# Designing a minibinder for an EthD domain-containing protein

The target is an EthD domain-containing protein from Serpula lacrymans var. lacrymans.

Target sequence: MALRTDRVRIVALFKKKDGISKEDFDKFWLDDHSKLFNSLPVVKKNILKYEQAHANPVVSQAIGEAGLNVSPWDAMAVFEAATFEALTEVFTDEEYRRVVAAEELKCLPRTLLPSLITRRP

Starting binder sequence: GEEEEDRPIILIFTMEDDSEVYIYVWAESPEELEKYYDKFAKKIEKLKGKKIKPEFSPDMSPEEILEEFDNL

Modelled complex:
Amino acid sequence: MALRTDRVRIVALFKKKDGISKEDFDKFWLDDHSKLFNSLPVVKKNILKYEQAHANPVVSQAIGEAGLNVSPWDAMAVFEAATFEALTEVFTDEEYRRVVAAEELKCLPRTLLPSLITRRP
Amino acid sequence: GEEEEDRPIILIFTMEDDSEVYIYVWAESPEELEKYYDKFAKKIEKLKGKKIKPEFSPDMSPEEILEEFDNL
Repeated sequence: MALRTDRVRIVALFKKKDGISKEDFDKFWLDDHSKLFNSLPVVKKNILKYEQAHANPVVSQAIGEAGLNVSPWDAMAVFEAATFEALTEVFTDEEYRRVVAAEELKCLPRTLLPSLITRRP
Repeated sequence: GEEEEDRPIILIFTMEDDSEVYIYVWAESPEELEKYYDKFAKKIEKLKGKKIKPEFSPDMSPEEILEEFDNL
């Protein structure tokens, strides 16, 4: 098999903040956060595709009741860019880190930025 | 570690036949993540001409996955 070199894709996974309903989380993330993210010049320049997947709690419960494993994540984001460097420029951008990270704390227990810069002791 | 959450990044490698290989990576920086991406891309290119679709458990570390490529 041969690798396509015209695009790269990554997925970030996250859980919602305690104390916020799934419905409020989904609305904020879809309406407010995505608009802010997509408004950034570095995002408009570098991100070819941005997708959100929201976990469906009714479906998740049904799957769990059927005895299948259920994902612990409330949401995922898919990022596509022409090169990996183009992708990392977004998440190291100063405006992204200052502006988007602050908005993420409204609905997440920690920012999504660490999903590209994660640490384990 | 008992840190609040330890979230992997999923690297998606798309092949010319539109199939995908998913690799879970825990990295401390975008630079480290890019280094892993480059290493995995090289390993995948070595499978050129083989009828192998590698699959890796989400529990495997990047280093374990790199070694597993050498066994394919």

All structures and outcomes here are computed predictions, and none has been checked by experiment.

## The binder's N-terminal loop and first strand

Q: Binder Glu4, in the N-terminal loop, just grazes target Arg110. What does Glu4→Asn do?

A: The mutation is predicted to be neutral, so the starting sequence remains the best design so far. Asn4 finds no lasting partner, which suggests that the acid contributes little.

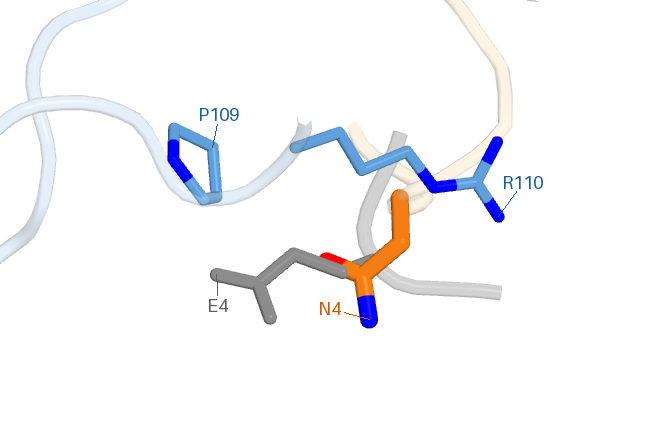
Glu4→Asn near target Pro109 and Arg110, with the old side chain gray, the new one orange and target residues blue. In every panel, a dashed line is a polar contact in that particular model; a bond that most other predictions lack is treated as absent in the text.

Q: Binder Ile10, in the first strand, shares backbone hydrogen bonding with target Val11 and rests against Val11 and Leu13. Binder Glu20 forms a salt bridge with target Arg9, and binder Tyr37 lies on target Val8 and Phe84. How do Ile10→Glu, Glu20→Asp and Tyr37→Phe fare together?

A: This mutant is expected to be a weaker binder and is set aside. It cannot be placed reliably on the target. A charge against nonpolar Val11 and Leu13 is a plausible cause, though the other mutations may contribute.

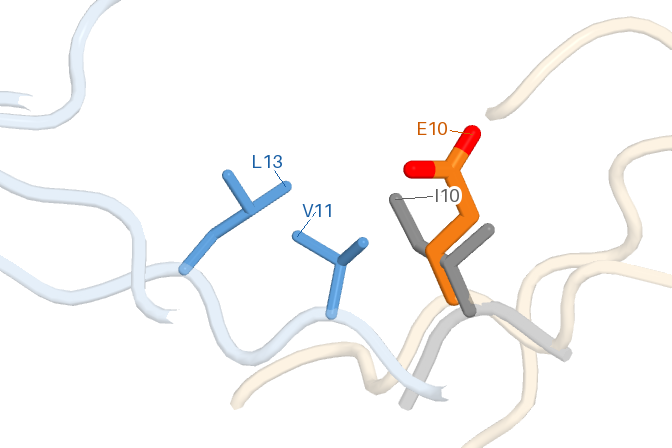
Ile10→Glu beside target Val11 and Leu13.

Q: What if binder Glu4, at the fringe of target Arg110, keeps its charge but is shortened by Glu4→Asp?

A: Predicted binding is about the same, and Glu4 stays. Like asparagine, aspartate makes no persistent contact, so this position seems tolerant.

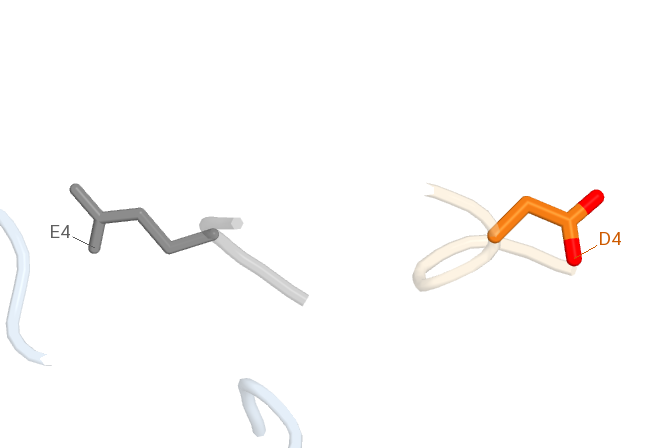
Glu4→Asp, with the old binder overlaid on the new pose and no target residue near enough to draw.

Q: Binder Arg7 lies against target Leu13 and Phe14 and hydrogen-bonds to the Thr111 backbone. Binder Met15 covers target Met1, Ala2 and Leu3, and binder Ala41 brushes Leu3. What follows from Arg7→Glu, Met15→Gln and Ala41→Met?

A: The set is predicted to diminish binding and is dropped. No dependable pose emerges. Glutamine may be too polar for the target's greasy N-terminus, but the three effects cannot be separated.

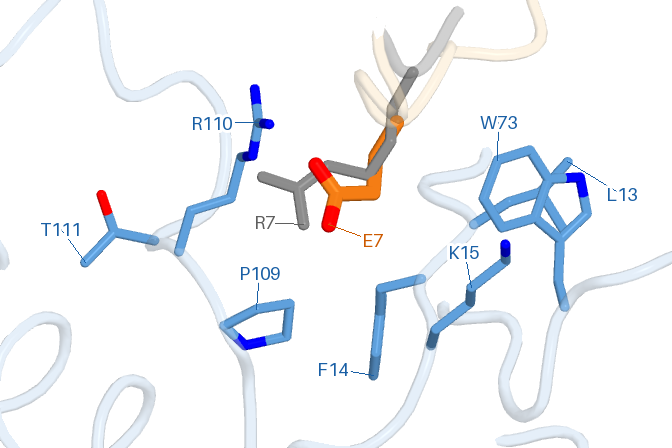
Arg7→Glu among target Leu13, Phe14, Trp73, Arg110 and Thr111.

## The target's N-terminal segment and helical face

Q: Binder Thr14 meets target Arg4 through both backbone hydrogen bonding and packing, while Pro30, in the binder's first helix, touches target Thr88. What do Thr14→Asp and Pro30→Val do?

A: The pair is expected to enhance affinity, and this mutant becomes the best design so far. Asp14 keeps the Arg4 contacts and adds salt bridges to target Arg7 and Arg9. Val30 reaches target Thr92 as well as Thr88. An acid amid arginines and broader packing on the helix could both help, so neither gets sole credit.

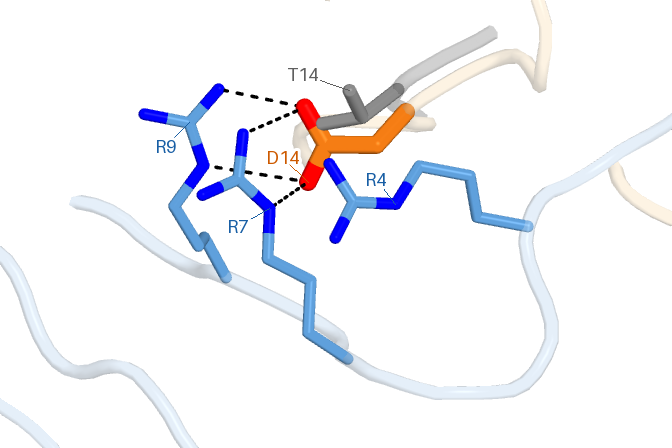
Thr14→Asp with target Arg4, Arg7 and Arg9.

Q: Binder Asp14 now pairs with target Arg7 and Arg9, binder Met15 covers target Met1 to Leu3, and binder Asp59 has no regular partner. What happens with Asp14→Thr, Met15→Phe and Asp59→Glu?

A: The mutant comes out behind in the prediction and is not kept. Thr14 gives up the salt bridges, Phe15 touches the same residues as methionine did, and Glu59 stays off the target. Binder Asp18 gains a salt bridge to target Arg4, apparently without compensating. The lost pairing at position 14 is the likeliest cause, although Phe15 could share the blame.

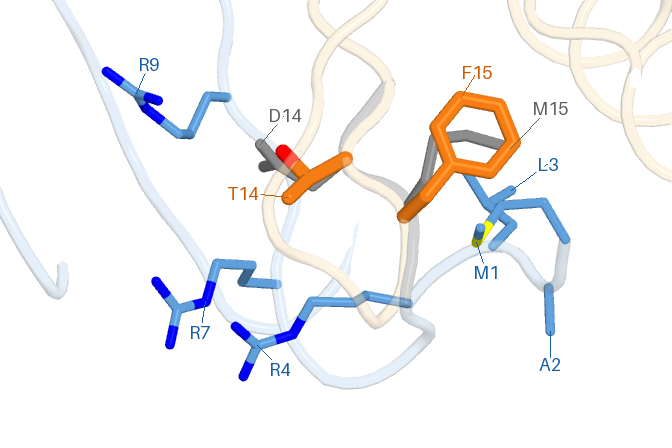
Asp14→Thr and Met15→Phe beside target Met1 to Arg4, Arg7 and Arg9.

Q: Binder Glu45, in the first helix, leans against target Leu3. What is the effect of Glu45→Met?

A: It is predicted to be deleterious, so Glu45 is retained. Met45 still touches Leu3, and binder Glu34 gains contact with target Thr88, so the contacts do not explain the decline. Perhaps this spot suits a polar side chain better.

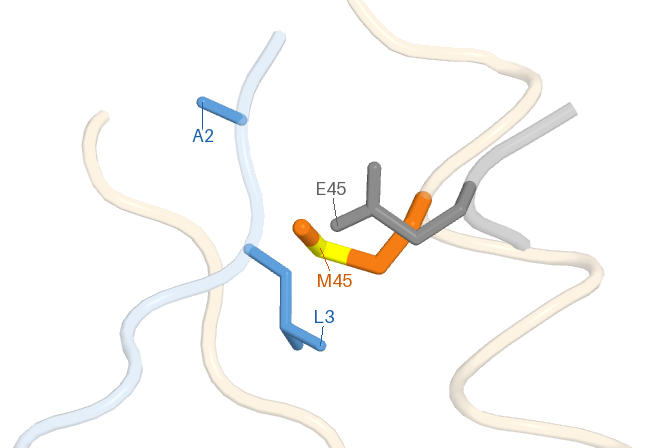
Glu45→Met next to target Ala2 and Leu3.

Q: Binder Leu11, in the first strand, makes only glancing contact with target Arg9, Ile10 and Phe84. How does Leu11→Gln fare?

A: The mutant is expected to be a much weaker binder, and Leu11 stays. The complex no longer has a trustworthy pose. Leucine probably supports the nonpolar packing that holds this strand in place, where a polar amide would be costly. Light contact with the target does not make a residue dispensable.

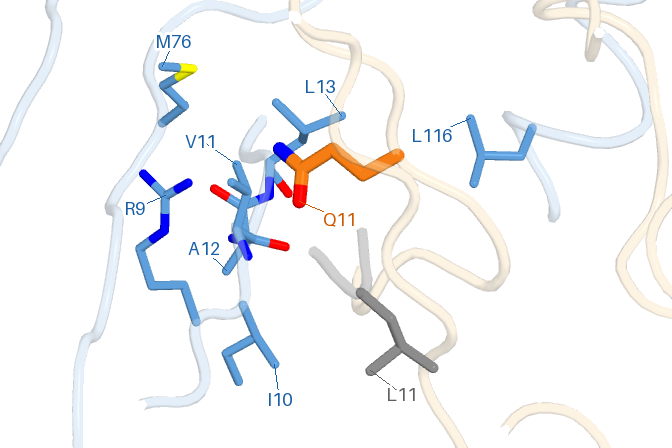
Leu11→Gln, overlaid on the earlier design's pose, near target Arg9 to Leu13, Met76 and Leu116.

Q: Binder Met15 covers target Met1 to Leu3, binder Asp18 currently has no stable partner, and binder Val30 sits on target Thr88 and Thr92. What comes of Met15→Phe, Asp18→Asn and Val30→Asp?

A: Together they are predicted to diminish binding sharply and are discarded. Phe15 keeps its neighbors and Asn18 remains unengaged, while Asp30 only skims target Thr88, Thr92 and Ser115. Trading nonpolar packing for a charge at position 30 may be the main cost, but it is not tested alone.

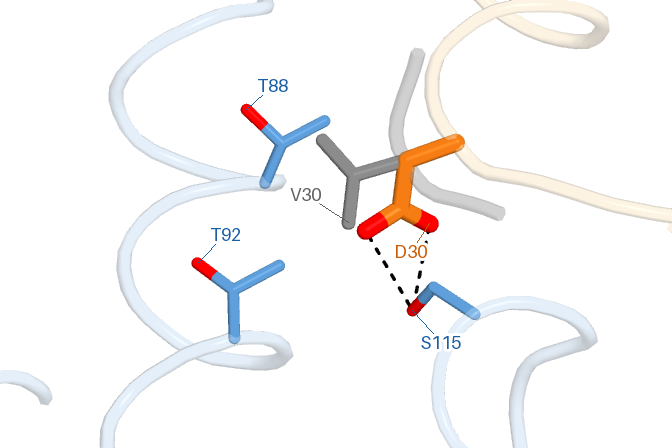
Val30→Asp facing target Thr88, Thr92 and Ser115.

Q: Binder Glu16 has backbone hydrogen bonding with target Ala2 and contacts Ala2 and Arg4. Binder Glu45 touches target Leu3, and binder Asp59 is free of the target. What about Glu16→Asp, Glu45→Leu and Asp59→Ile?

A: This mutant falls far behind in the prediction and is not carried forward. Asp16 holds Ala2 but loses Arg4, Leu45 meets Ala2 instead of Leu3, and Ile59 finds no partner. The pose shifts, separating binder Ile9 from target Ala12 and binder Ile10 from target Leu13. That loosened strand packing may explain the loss, whichever mutation triggers it.

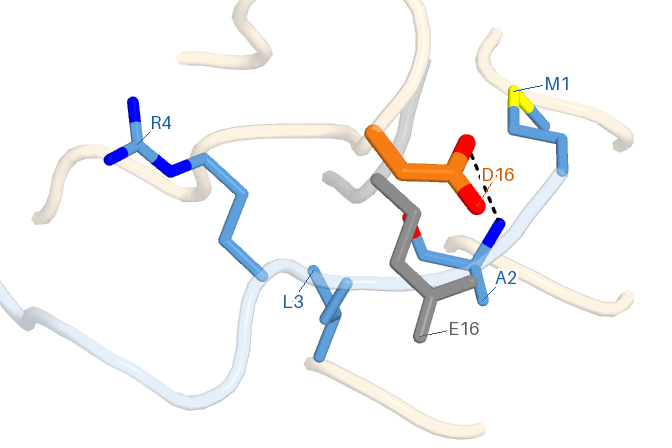
Glu16→Asp alongside target Met1, Ala2, Leu3 and Arg4.

## The paired strands and their surroundings

Q: Binder Glu3 has no fixed partner, binder Ile9 nestles against target Ile10 and Ala12, and binder Glu20 pairs with target Arg9. What do Glu3→Gln, Ile9→Val and Glu20→Trp do?

A: They are expected to reduce affinity and are left behind. Gln3 stays free, Val9 keeps target Ile10 but exchanges Ala12 for Leu116, and Trp20 hardly reaches Arg9. The missing salt bridge and the smaller side chain at position 9 are both reasonable suspects.

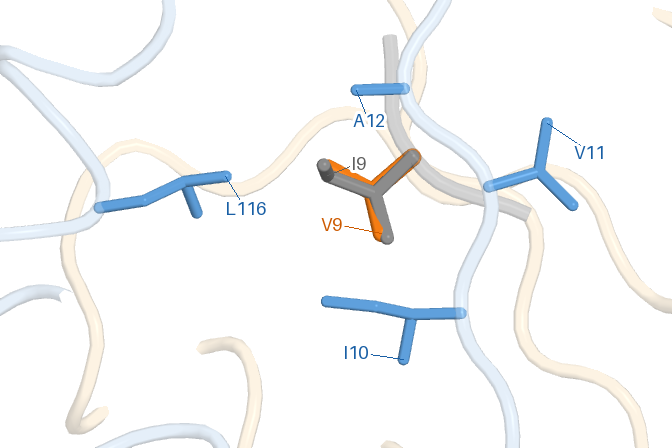
Ile9→Val near target Ile10, Val11, Ala12 and Leu116.

Q: What happens when binder Glu3, unengaged in the N-terminal loop, is changed by Glu3→Phe alone?

A: The prediction is essentially level, so Glu3 is kept. Phe3 merely brushes target Arg110, while binder Ile44 loses touch with target Leu3. The ring seems to find no pocket to fill.

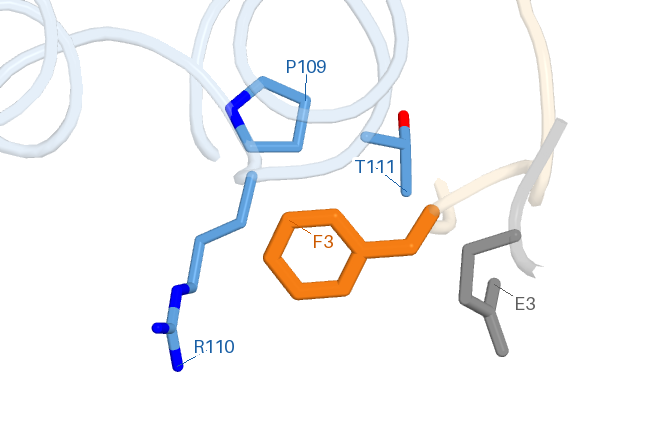
Glu3→Phe, with the old binder overlaid on the new pose, near target Pro109, Arg110 and Thr111.

Q: Binder Glu5 grazes target Pro114, binder Tyr37 lies on target Val8 and Phe84, and binder Leu47 lightly touches target Met1. How do Glu5→Arg, Tyr37→Lys and Leu47→Ala fare?

A: The combination is predicted to be strongly deleterious and is rejected. The binder's placement becomes uncertain. Lysine in place of a ring on a hydrophobic patch could be responsible, as could added positive charge near an arginine-rich surface or lost packing at position 47.

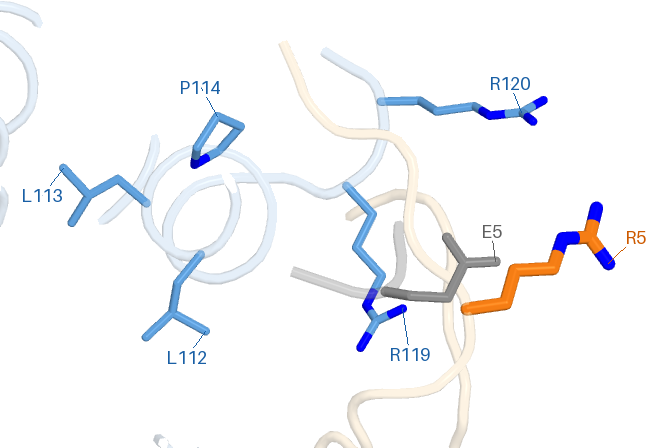
Glu5→Arg near target Leu112, Leu113, Pro114, Arg119 and Arg120.

Q: Binder Phe13 rests on target Leu3, and binder Glu34 lies against target Phe84. What results from Phe13→His and Glu34→Leu?

A: A much weaker binder is expected, and neither mutation is adopted. No reliable pose is found. Histidine is more polar than phenylalanine and may serve poorly against Leu3, though the leucine's part is unknown.

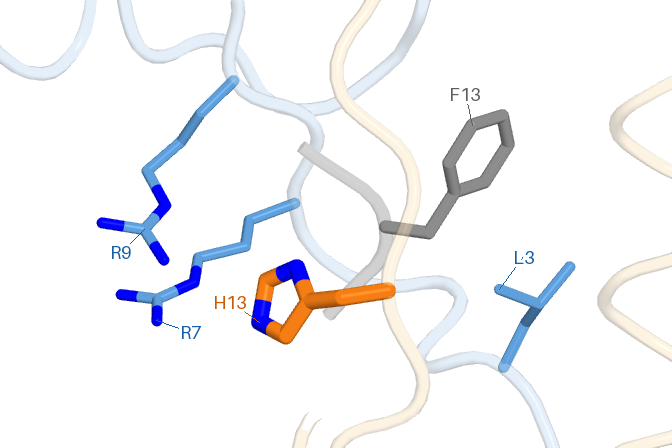
Phe13→His, overlaid on the earlier design's pose, with target Leu3, Arg7 and Arg9.

## The binder's loops and the edges of the interface

Q: Binder Asp6 just reaches target Arg110, while binder Trp26 and Asp59, also in loops, have no consistent target contact. What do Asp6→Glu, Trp26→Leu and Asp59→Pro do?

A: The mutant comes out behind in the prediction and is dropped. None of the new residues engages the target, yet the pose shifts and binder Ile9 leaves target Ile10 and Ala12. The mutations may act indirectly, by altering the binder's own shape.

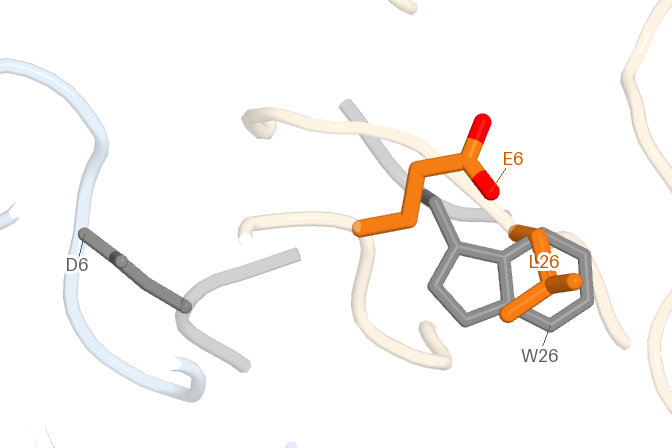
Asp6→Glu and Trp26→Leu, with the old binder overlaid on the new pose and no target residue within drawing range.

Q: Binder Ala27, in the loop before the first helix, makes no lasting contact with the target. What is the effect of Ala27→Pro?

A: It is predicted to boost binding, giving a new best design so far. Pro27 lightly touches target Leu113 and Pro114, and binder Glu34 gains contact with target Thr88. Proline restricts the backbone, so it may steady the loop while offering a little nonpolar surface.

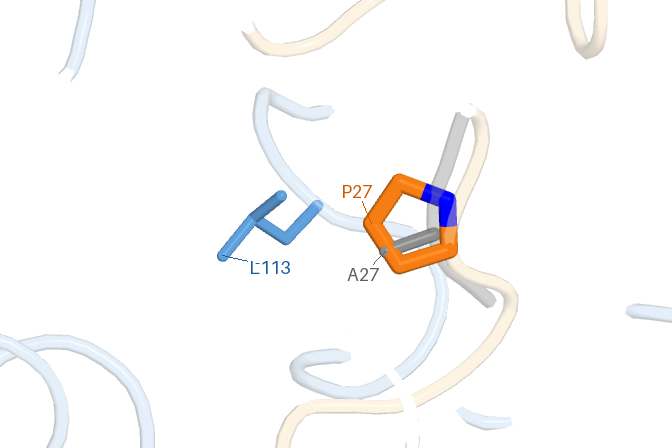
Ala27→Pro beside target Leu113.

Q: In this design, binder Glu45 hydrogen-bonds to the backbone of target Leu3. What does Glu45→Asp do?

A: The mutation is predicted to be neutral, and Glu45 remains. Asp45 loses the hydrogen bond at no evident cost. Since methionine fared worse here, as did a mutant containing leucine, an acidic or polar character may matter more than the contact.

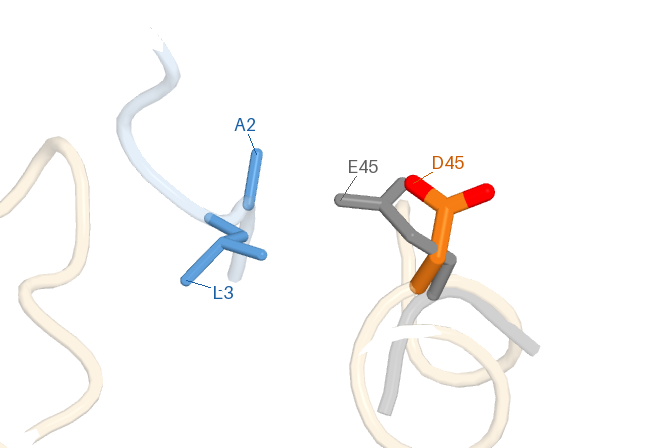
Glu45→Asp near target Ala2 and Leu3.

Q: Binder Glu4 now lies against target Pro109 and Arg110, and binder Glu16 still contacts target Ala2 and Arg4. What about Glu4→Asp with Glu16→Asp?

A: Expected affinity hardly moves, so both glutamates stay. Asp4 lets go of the target. Asp16 keeps the backbone pairing with Ala2, adds hydrogen bonding to that backbone and trades Arg4 for Met1. This tolerance suggests that the earlier setback involving Asp16 owed more to Leu45 or Ile59.

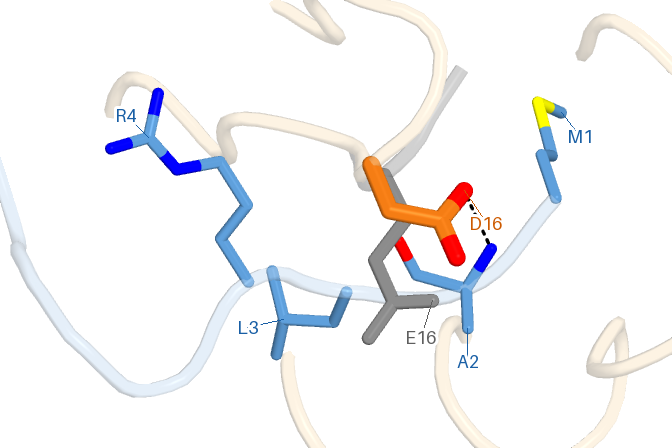
Glu16→Asp with target Met1, Ala2, Leu3 and Arg4.

Q: Binder Arg7 contacts target Trp73 and Arg110 and hydrogen-bonds to the backbones of Arg110 and Thr111, with its charge close to Arg110's. Binder Pro8 touches target Leu13 and Trp73, and binder Tyr22 has no regular partner. How do Arg7→Ser, Pro8→Ala and Tyr22→Arg fare?

A: This mutant is expected to be a stronger binder and becomes the best design so far. Ser7 sits against target Phe14, and Arg22 stays off the target. Ala8 keeps Trp73 and gains backbone hydrogen bonding with target Leu13. Binder Asp6 does likewise with target Lys15 and settles against Pro109 and Arg110.

Unlike proline, alanine has a backbone NH to donate, which probably lets the strand pairing extend. Relief of repulsion with Arg110 may help too, though the earlier mutant containing Glu7 shows that removing the positive charge does not guarantee a gain. No single mutation is isolated here.

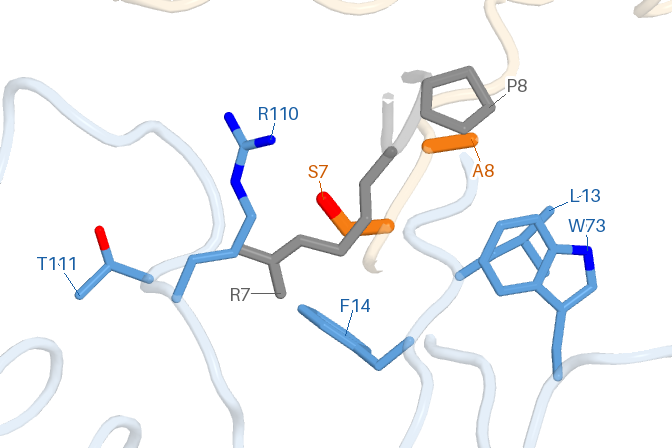
Arg7→Ser and Pro8→Ala among target Leu13, Phe14, Trp73, Arg110 and Thr111.

## What this target wants from a binder

The best design overall carries Arg7→Ser, Pro8→Ala, Thr14→Asp, Tyr22→Arg, Ala27→Pro and Pro30→Val. It has a confidently modelled interface and is predicted to bind far better than the starting design.

Final binder sequence: GEEEEDSAIILIFDMEDDSEVRIYVWPESVEELEKYYDKFAKKIEKLKGKKIKPEFSPDMSPEEILEEFDNL

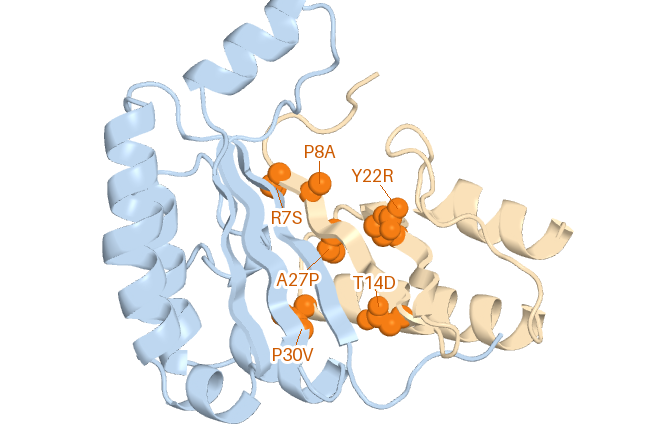
The whole final complex, with the target pale blue, the binder pale orange and side chains that differ from the start as orange spheres.

Above all, the predictions favor a long run of backbone pairing. Binder positions 6, 8, 10, 12, 14 and 16 pair with target Lys15, Leu13, Val11, Arg9, Arg4 and Ala2, respectively. Small residues at binder positions 7 and 8, with no proline, suit one end of this run. Along it, the favored designs keep hydrophobic side chains at positions 9 to 13 and 15, with the clearest evidence for Leu11.

Around target Arg7 and Arg9, the predictions favor acids, supplied by binder Asp14 and Glu20. Against the target's helical face, they favor nonpolar or aromatic packing, with binder Val30 on Thr88 and Thr92 and binder Leu33 and Tyr37 on Phe84. Proline suits binder position 27, beside target Leu113, and either acid suits position 45. Binder positions 3 and 4 appear tolerant.

The modelling argues against polar or charged replacements in the hydrophobic stretch of the strand, charges at binder positions 30 and 37, greasy residues at position 45, and possibly positive charge beside target Arg110. Most of these cautions come from mutants with several mutations, so they are less certain than the predictions for Leu11→Gln and Glu45→Met.